# Interface swaps in a minibinder against 6-carboxy-5,6,7,8-tetrahydropterin synthase

The starting design was an 83-residue helical minibinder that lay with its first two helices and their connecting loop against 6-carboxy-5,6,7,8-tetrahydropterin synthase from Bacteroidota. All structures and changes in binding were computed predictions, and none was checked by experiment.

Target sequence: MKKKTVYLTRRERFSAAHVLKNDNLTNTENKNIFGKCLNMHGHNYHMFITVKGQVEQKTGFVCDLKELSIVIKKSIIDKLDHQFLNEVEFMKGKISSTENLCISVWDELEEILKSKLKCELHCVKIYETENNIFEYFGNNN

Starting binder sequence: SRKKWDILAEQLVGMGENLGEEQSKDDFLNIFEILLKLLARKAGMPESYIERAKALADEIYEWVKAHQEGKMTAEEIVKKLMN

Co-folded model of the target and the binder:
Amino acid sequence: MKKKTVYLTRRERFSAAHVLKNDNLTNTENKNIFGKCLNMHGHNYHMFITVKGQVEQKTGFVCDLKELSIVIKKSIIDKLDHQFLNEVEFMKGKISSTENLCISVWDELEEILKSKLKCELHCVKIYETENNIFEYFGNNN
Amino acid sequence: SRKKWDILAEQLVGMGENLGEEQSKDDFLNIFEILLKLLARKAGMPESYIERAKALADEIYEWVKAHQEGKMTAEEIVKKLMN
Repeated sequence: MKKKTVYLTRRERFSAAHVLKNDNLTNTENKNIFGKCLNMHGHNYHMFITVKGQVEQKTGFVCDLKELSIVIKKSIIDKLDHQFLNEVEFMKGKISSTENLCISVWDELEEILKSKLKCELHCVKIYETENNIFEYFGNNN
Repeated sequence: SRKKWDILAEQLVGMGENLGEEQSKDDFLNIFEILLKLLARKAGMPESYIERAKALADEIYEWVKAHQEGKMTAEEIVKKLMN
């Protein structure tokens, strides 16, 4: 039987502040690498979570959109919105770059979406600004 | 003391370097609020300094914008915060 995969995307917004710093480097090295990003700054982020799956014949859905929204809000948005990213629990030990934020959001959501919603996480996409857009598709080993 | 205001002004000036790189006034004010929470917790910024900064949020935005345009120095911002 030929599988027909449908992708759906949920958009969320949050505001957060961060500093870009590597605590394992000297002040001079940090200044050379991060420049003005060593000063506190922040963004009004747009985040797009794309999931994929088969359309369930009984419901016509890939997944329950209400439950998807709740999972994303509870697991991600409530922890990021109006927060200092450097101190967010799932960002601990990481430089608070948007690249690492994408990866961390993926890691927070992947198993929850699979187990609770029976859908597969496909992409985490974050607009840091309208010009700076980051995507992570996970890496199946 | 003056040192606490210097710390706040330095942070505000730093934040201002990202104005006009797709950060609006509302973006700035959201980040400013986060900054004040952080300074209260981590730098021991007195509540009276935090309350004064909150009361001056719109003025601070204009001072930071003026600083980015070369029309105001960080020292002038400190003086305005203290008065």

Binder helix 1 rested on target Lys36, Met40 and His41, and the loop reached target Gly42 and Thr129. Helix 2 ran from target Asn44 across Ala16, Ala17, His82 and Phe84 to Glu87. Each variant was built on the best design so far, called the baseline, and compared with it.

## The connecting loop and its flanking helices

The first variant combined p.Met15Leu, p.Gln23His and p.Lys42Arg. Binder Met15 had packed against target Met40, while Gln23 had hydrogen-bonded to the target Gly42 backbone and Lys42 had paired with target Glu87. The swaps left an about equally good predicted binder, and the baseline stood. The pose shifted and Leu15 and His23 made no stable contact, but Arg42 kept the salt bridge and reached target Phe84. Gains and losses may have cancelled.

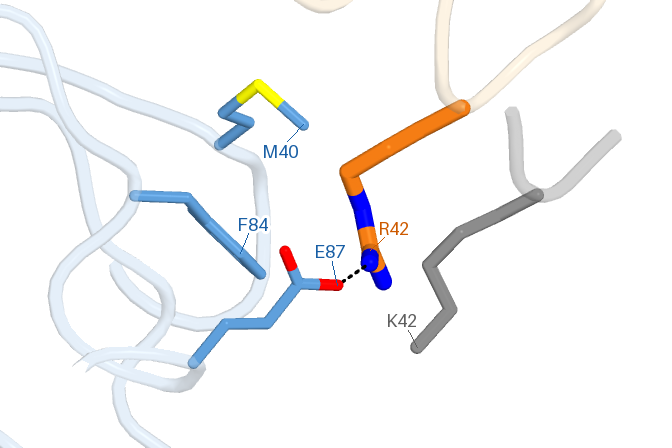
The p.Lys42Arg swap beside target Met40, Phe84 and Glu87, with the old side chain gray, the new one orange and target residues blue. In every panel, a dashed line is a polar contact in that particular model; a bond that most other predictions lack is treated as absent in the text.

The swap p.Gln23Glu acidified the loop residue that bonded to the target Gly42 backbone. Predicted binding afterwards was essentially unchanged, and the swap was not kept. Glu23 only grazed target Gly42, suggesting that the hydrogen bond was dispensable or was offset by repacking along helix 2.

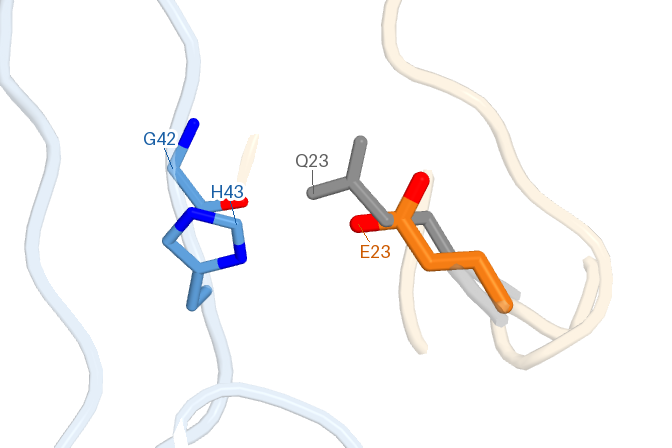
The p.Gln23Glu swap beside target Gly42 and His43.

Next came p.Glu22Ile, p.Leu35Arg and p.Lys37Gln, at residues that had respectively contacted target Thr129, packed against target Met40 and brushed target His82. According to the model, the set probably lowered affinity, and it was dropped. No reliable pose emerged. A charged arginine beside a nonpolar methionine was one plausible cost, but the swaps could not be separated.

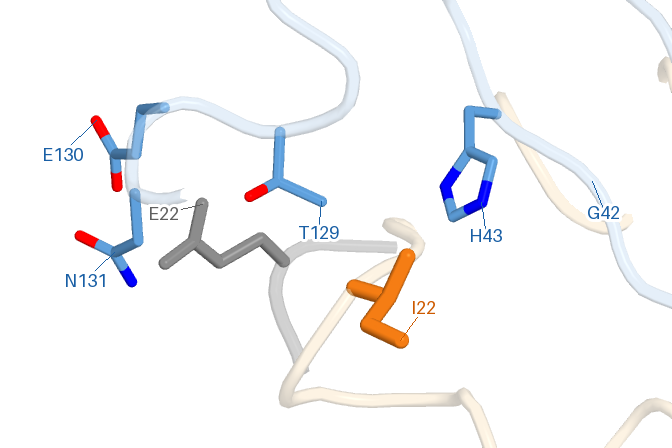
The p.Glu22Ile swap, with the variant laid onto the earlier pose, near target Gly42, His43 and Thr129.

## Contacts around target Asn39 and Asn44

The swap p.Asp27Asn replaced a helix 2 residue that had lain against target Asn44 and hydrogen-bonded to it. It made for a better predicted binder and became the baseline. Asn27 bonded to the target Gly42 backbone instead. An amide can donate hydrogen bonds as well as accept them, which may have suited this strand better than aspartate's short carboxylate.

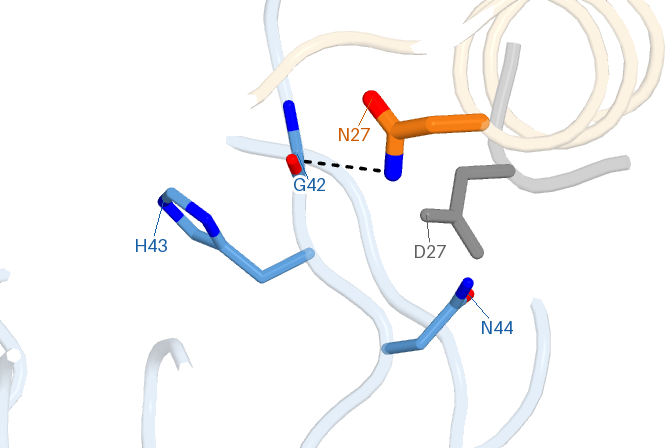
The p.Asp27Asn swap beside target Gly42, His43 and Asn44.

The swaps p.Met15Phe, p.Asn18Ala and p.Asn27Lys followed. Binder Met15 had touched target Met40, and Asn27 had bonded to target Gly42. Asn18 had bonded to the target Lys36 backbone while resting on that residue and target His41. The predicted direction of binding was downward, and the baseline stood. In a shifted pose, Phe15 scarcely reached the target and Ala18 lost the backbone bond. A new salt bridge from Lys27 to target Glu130 apparently did not compensate.

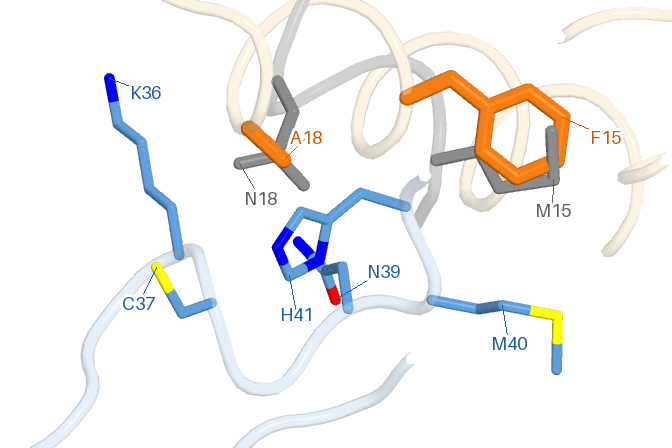
The p.Asn18Ala and p.Met15Phe swaps near target Lys36, Asn39, Met40 and His41.

The swap p.Gly14Lys added a side chain where the binder backbone hydrogen-bonded to target Asn39. With it introduced, computed affinity held steady, so glycine stayed. Lys14 preserved the bond and also leaned on target Asn39, a contact that seemed to add little by itself.

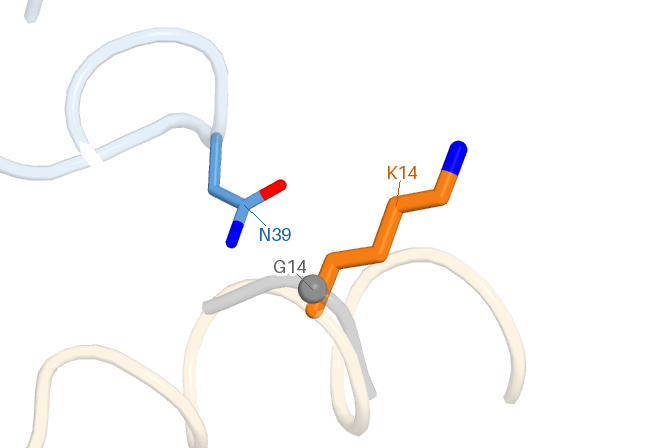
The p.Gly14Lys swap beside target Asn39.

Another variant joined p.Asn18Met, p.Leu38Phe and p.Arg41Ala. The old residues had supplied, respectively, the bond to the target Lys36 backbone, packing against target Phe84 and a salt bridge to target Glu87. The swaps left a weaker predicted binder and were discarded. Met18 kept the packing but not the bond, Ala41 lost contact, and Phe38 additionally reached target Met40. The lost polar interactions may have outweighed the added nonpolar contact.

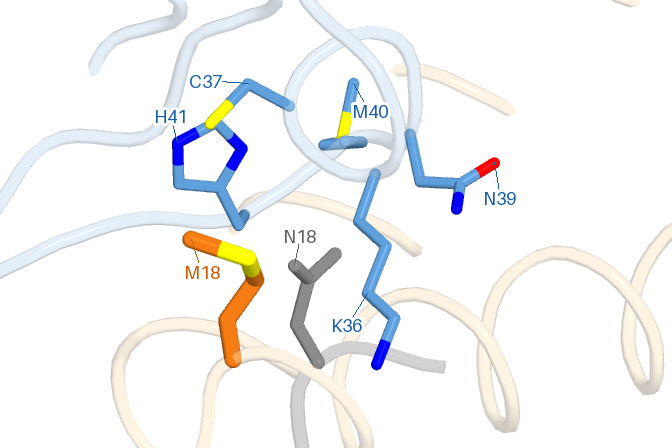
The p.Asn18Met swap near target Lys36, Asn39 and His41.

The swaps p.Gly20Asp and p.Ser24Thr, at loop positions without stable contacts, accompanied p.Asn27Glu, at the residue bonded to target Gly42. Modelled binding appeared unchanged, and the baseline remained. Glu27 lay against target Asn44, and binder Asn30 gained a hydrogen bond to target His82. Negative charge at position 27 thus seemed tolerable, at least on a longer side chain.

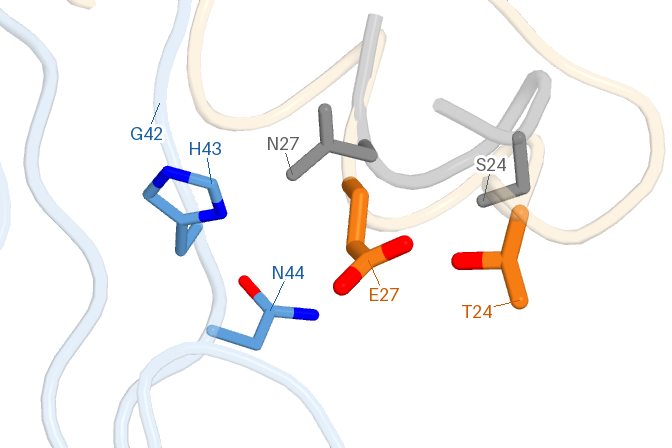
The p.Asn27Glu and p.Ser24Thr swaps near target Gly42, His43 and Asn44.

## Helix 2 and the edges of the interface

The swaps p.Asn30Leu, p.Leu35Met and p.Lys37Tyr were made together. Binder Asn30 had hydrogen-bonded to target Asn44, Leu35 had touched target Met40, and Lys37 in this baseline had bonded to the target His82 backbone. The model indicated that affinity probably dropped, and the set was rejected. Leu30 settled against target Ser15 and His82, Met35 kept its partner, and Tyr37 disengaged. Losing the hydrogen bonds was a possible cause.

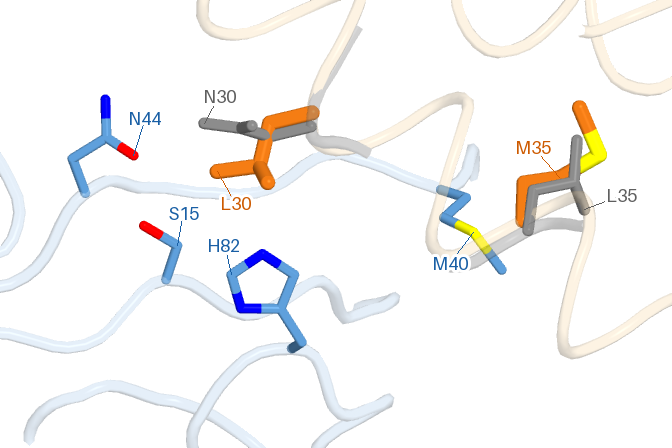
The p.Asn30Leu and p.Leu35Met swaps near target Ser15, Met40, Asn44 and His82.

Tested alone, p.Lys42Arg exchanged a residue that formed a salt bridge with target Glu87. It made for an essentially unchanged binder in the prediction and was not adopted. Arginine reproduced lysine's contacts, so either positive side chain seemed adequate.

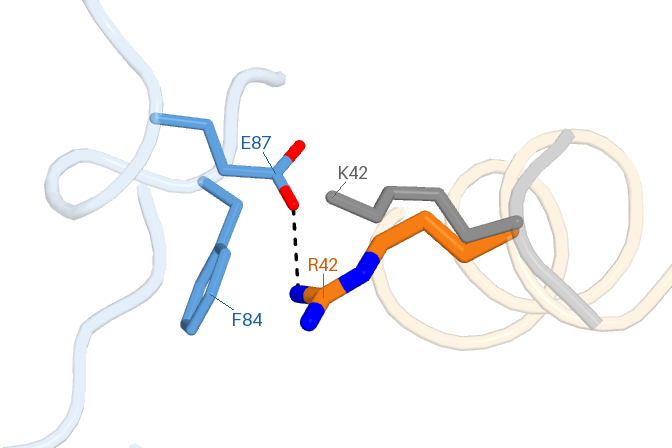
The p.Lys42Arg swap beside target Phe84 and Glu87.

The swap p.Glu22Asp shortened the loop residue resting on target Thr129. Predicted binding moved in neither direction, and glutamate stayed. Asp22 held the same contact, implying some latitude in side-chain length.

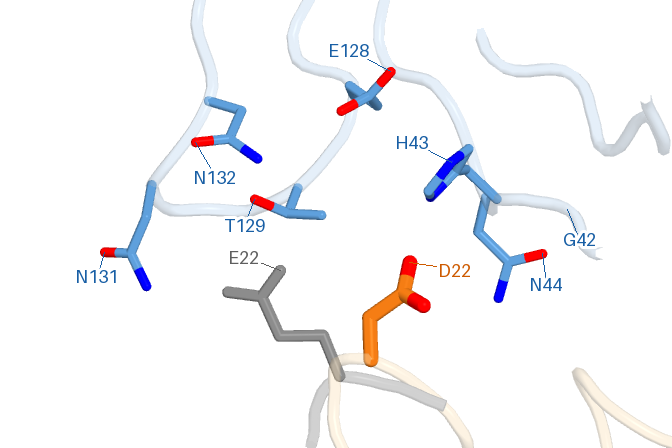
The p.Glu22Asp swap near target His43, Glu128 and Thr129.

The next variant carried p.Glu17Asp, p.Asn18Asp and p.Ile34Phe. Binder Glu17 had hydrogen-bonded to target Lys36 and Asn39, and Asn18 to the target Lys36 backbone. Ile34 had nestled among target Ala16, Ala17, His82, Gln83 and Phe84. With these swaps introduced, predicted affinity fell sharply, and the baseline stood. The binder could not be placed reliably. Phenylalanine may have overfilled its site, or the aspartates may have disrupted the bonds from helix 1.

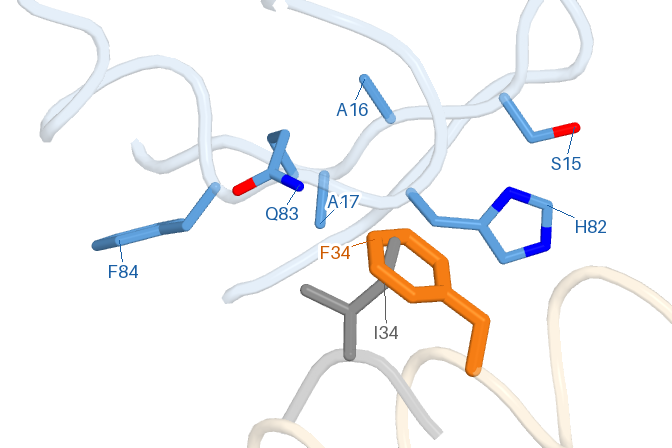
The p.Ile34Phe swap among target Ala16, Ala17, His82, Gln83 and Phe84.

The swap p.Glu22Leu put a nonpolar side chain at the contact with target Thr129. It left a weaker binder in the model and was set aside. Leu22 found no lasting contact. Together with the aspartate and isoleucine variants, this suggested a preference for an acidic, or at least polar, residue here.

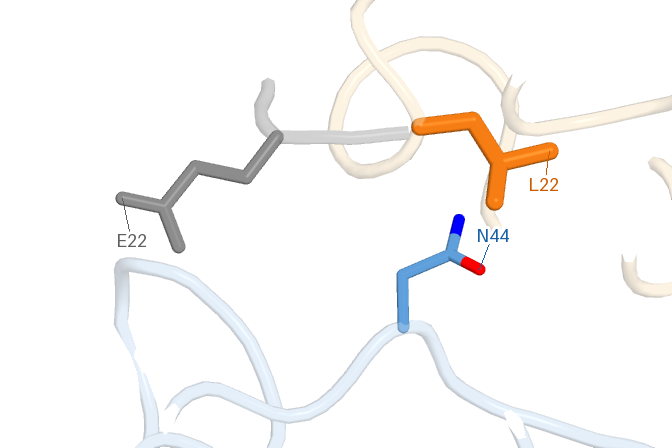
The p.Glu22Leu swap near target Asn44, with the old binder laid onto the new pose.

## The middle of helix 2 and its surroundings

The swaps p.Ile31Ala, p.Leu38Glu and p.Ala66Lys were combined. Binder Ile31 had covered target Ala17, Met40, His41 and Gly42, Leu38 had met target Phe84, and Ala66 in helix 3 had no stable partner. Predicted binding seemed unchanged, and the set was not kept. Ala31 touched only target His41, while Glu38 stayed on target Phe84 but approached the like charge of target Glu87. The contacts did not explain why this was tolerated.

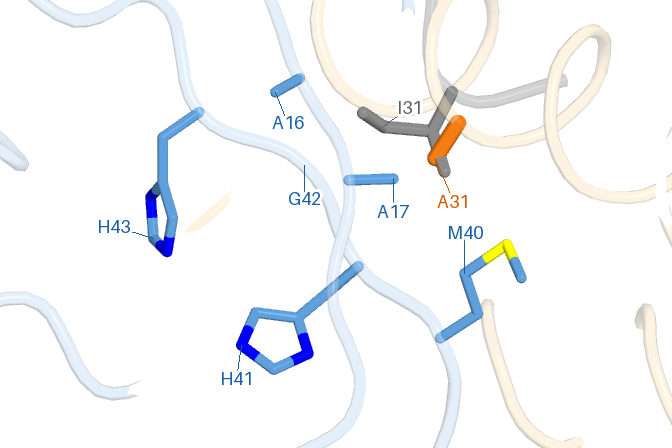
The p.Ile31Ala swap near target Ala17, Met40, His41 and Gly42.

Then came p.Asn27Glu, p.Asn30Ile and p.Phe32Leu. The asparagines had bonded to target Gly42 and Asn44, respectively, whereas binder Phe32 had made no stable contact. Per the model, the set probably boosted affinity, and it became the baseline. Ile30 packed against target Ser15, Glu27 skimmed target Gly42 through Asn44, and Leu32 stayed off the target. Binder Asn18 traded packing for a hydrogen bond to target Asn39. Since Glu27 had appeared in a neutral variant, Ile30 or Leu32 seemed the likelier contributor, though neither was isolated.

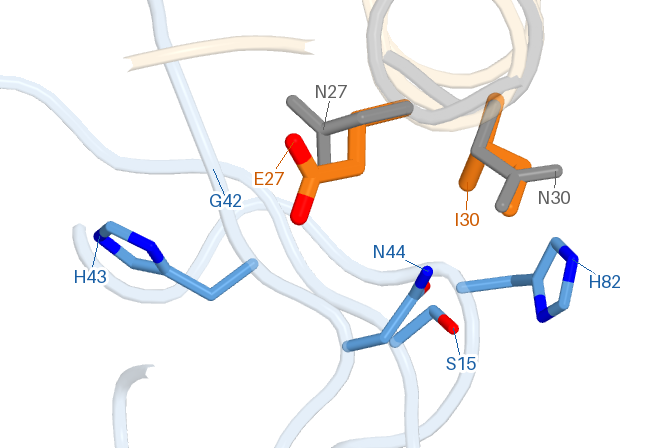
The p.Asn30Ile and p.Asn27Glu swaps near target Ser15, Gly42, His43 and Asn44.

The swaps p.Ile31Pro, p.Lys37Gln and p.Leu38Ile altered residues that had respectively packed around target His41, bonded to the target His82 backbone and touched target Phe84. They made for a far worse predicted binder and were dropped. Pro31 lost target Ala17 and Met40, Gln37 lost the backbone bond, and Ile38 kept its partner. Alanine had been tolerated at position 31, so proline's tendency to distort helices was a likelier problem than its size.

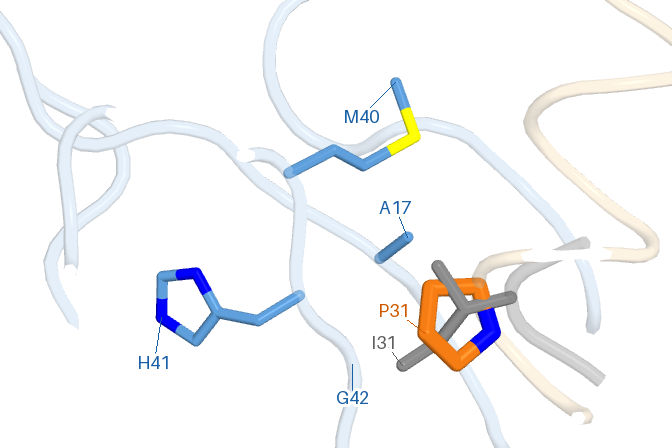
The p.Ile31Pro swap near target Ala17, Met40, His41 and Gly42.

A further variant paired p.Lys4Arg with the reversions p.Ile30Asn and p.Leu32Phe. Of the old residues, only Ile30 had a stable contact, with target Ser15. The computed direction of binding was steeply downward, and the baseline was retained. Asn30 hydrogen-bonded to target Ser15 and Asn44, but binder Glu17 lost its bond to target Lys36, and Asn18 its bond to target Asn39. This again pointed to Ile30, Leu32 or both as useful, although an effect of Arg4 could not be excluded.

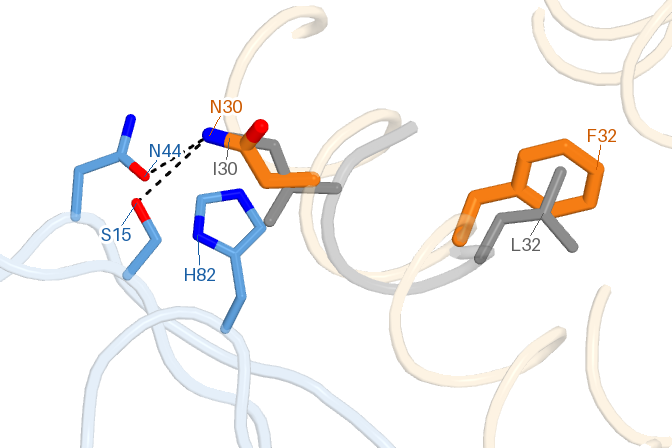
The p.Ile30Asn and p.Leu32Phe swaps, shown with target Ser15, Asn44 and His82.

The swaps p.Asp26Glu, p.Lys37Asp and p.Leu38Ile changed residues that had respectively brushed target Asn44, bonded to the target His82 backbone and rested on target Phe84. With them introduced, modelled affinity fell markedly, and they were discarded. Glu26 and Asp37 made no stable contact, although Ile38 reached target Met40 as well as Phe84. Every variant replacing binder Lys37 had fared worse, suggesting that its long hydrogen-bond donor mattered, but Ile38 was also common to two large losses.

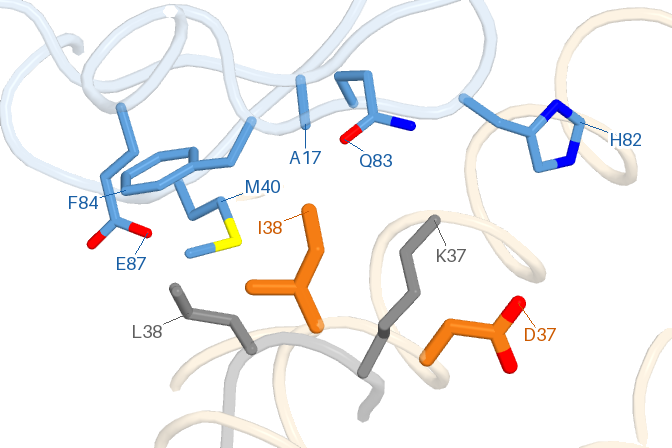
The p.Leu38Ile and p.Lys37Asp swaps near target Met40, His82, Phe84 and Glu87.

The swaps p.Gly14Lys, p.Ile31Ala and p.Lys79Asp were then combined. Binder Gly14 had bonded through its backbone to target Asn39, Ile31 had packed around target His41, and Lys79 in helix 4 had no stable contact. The set left a stronger predicted binder and became the baseline. Lys14 added packing against target Asn39, Ala31 retained only target His41, and binder Glu27 now lay on target Gly42 and hydrogen-bonded to target His43. The smaller alanine may have let helix 2 settle closer. However, Lys14 and Ala31 had each appeared in neutral variants, so no single swap could be credited.

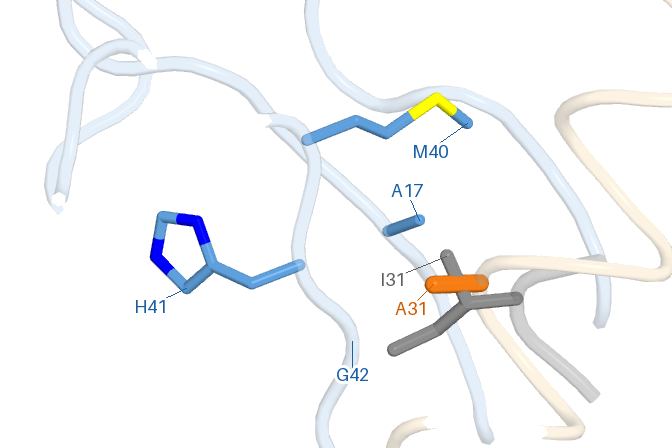
The p.Ile31Ala swap beside target Ala17, Met40, His41 and Gly42.

## The whole interface

The best design carried p.Gly14Lys, p.Asp27Glu, p.Asn30Ile, p.Ile31Ala, p.Phe32Leu and p.Lys79Asp relative to the start. It was predicted to bind far better than the starting design, and its interface was modelled with confidence.

Final binder sequence: SRKKWDILAEQLVKMGENLGEEQSKDEFLIALEILLKLLARKAGMPESYIERAKALADEIYEWVKAHQEGKMTAEEIVDKLMN

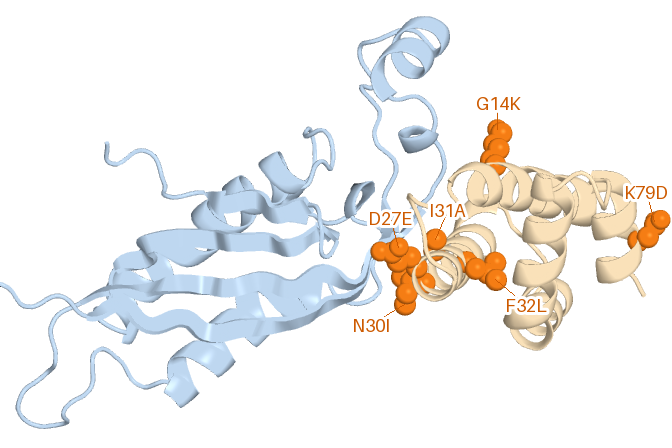
The whole final complex, with the target pale blue, the binder pale orange and side chains that differ from the start as orange spheres.

The predictions favored a nonpolar stripe on binder helix 2. Ile30 lay on target Ser15 and Ala16, Ile34 sat between the target's Ala16–Ala17 strand and His82–Phe84 loop, and Leu35 and Leu38 together covered target Met40 and Phe84. Alanine sufficed at position 31, and the favored background included Leu32 outside the contact surface.

Polar contacts framed this stripe. Binder Lys14, Glu17 and Asn18 supplied hydrogen bonds around target Lys36 and Asn39, and Glu27 bonded to target His43, although asparagine had also outperformed aspartate at that position. Binder Glu33 and Lys37 engaged target His82, while the positive Arg41 and Lys42 faced target Glu87. Either acidic residue served at binder position 22, and either lysine or arginine at 42.

The clearest change to avoid was a nonpolar residue at binder position 22, where leucine alone weakened predicted binding. On the less direct evidence of combined swaps, the predictions also disfavored proline at 31, phenylalanine at 34, arginine at 35, isoleucine at 38, and the loss of binder Asn18, Lys37 or Arg41.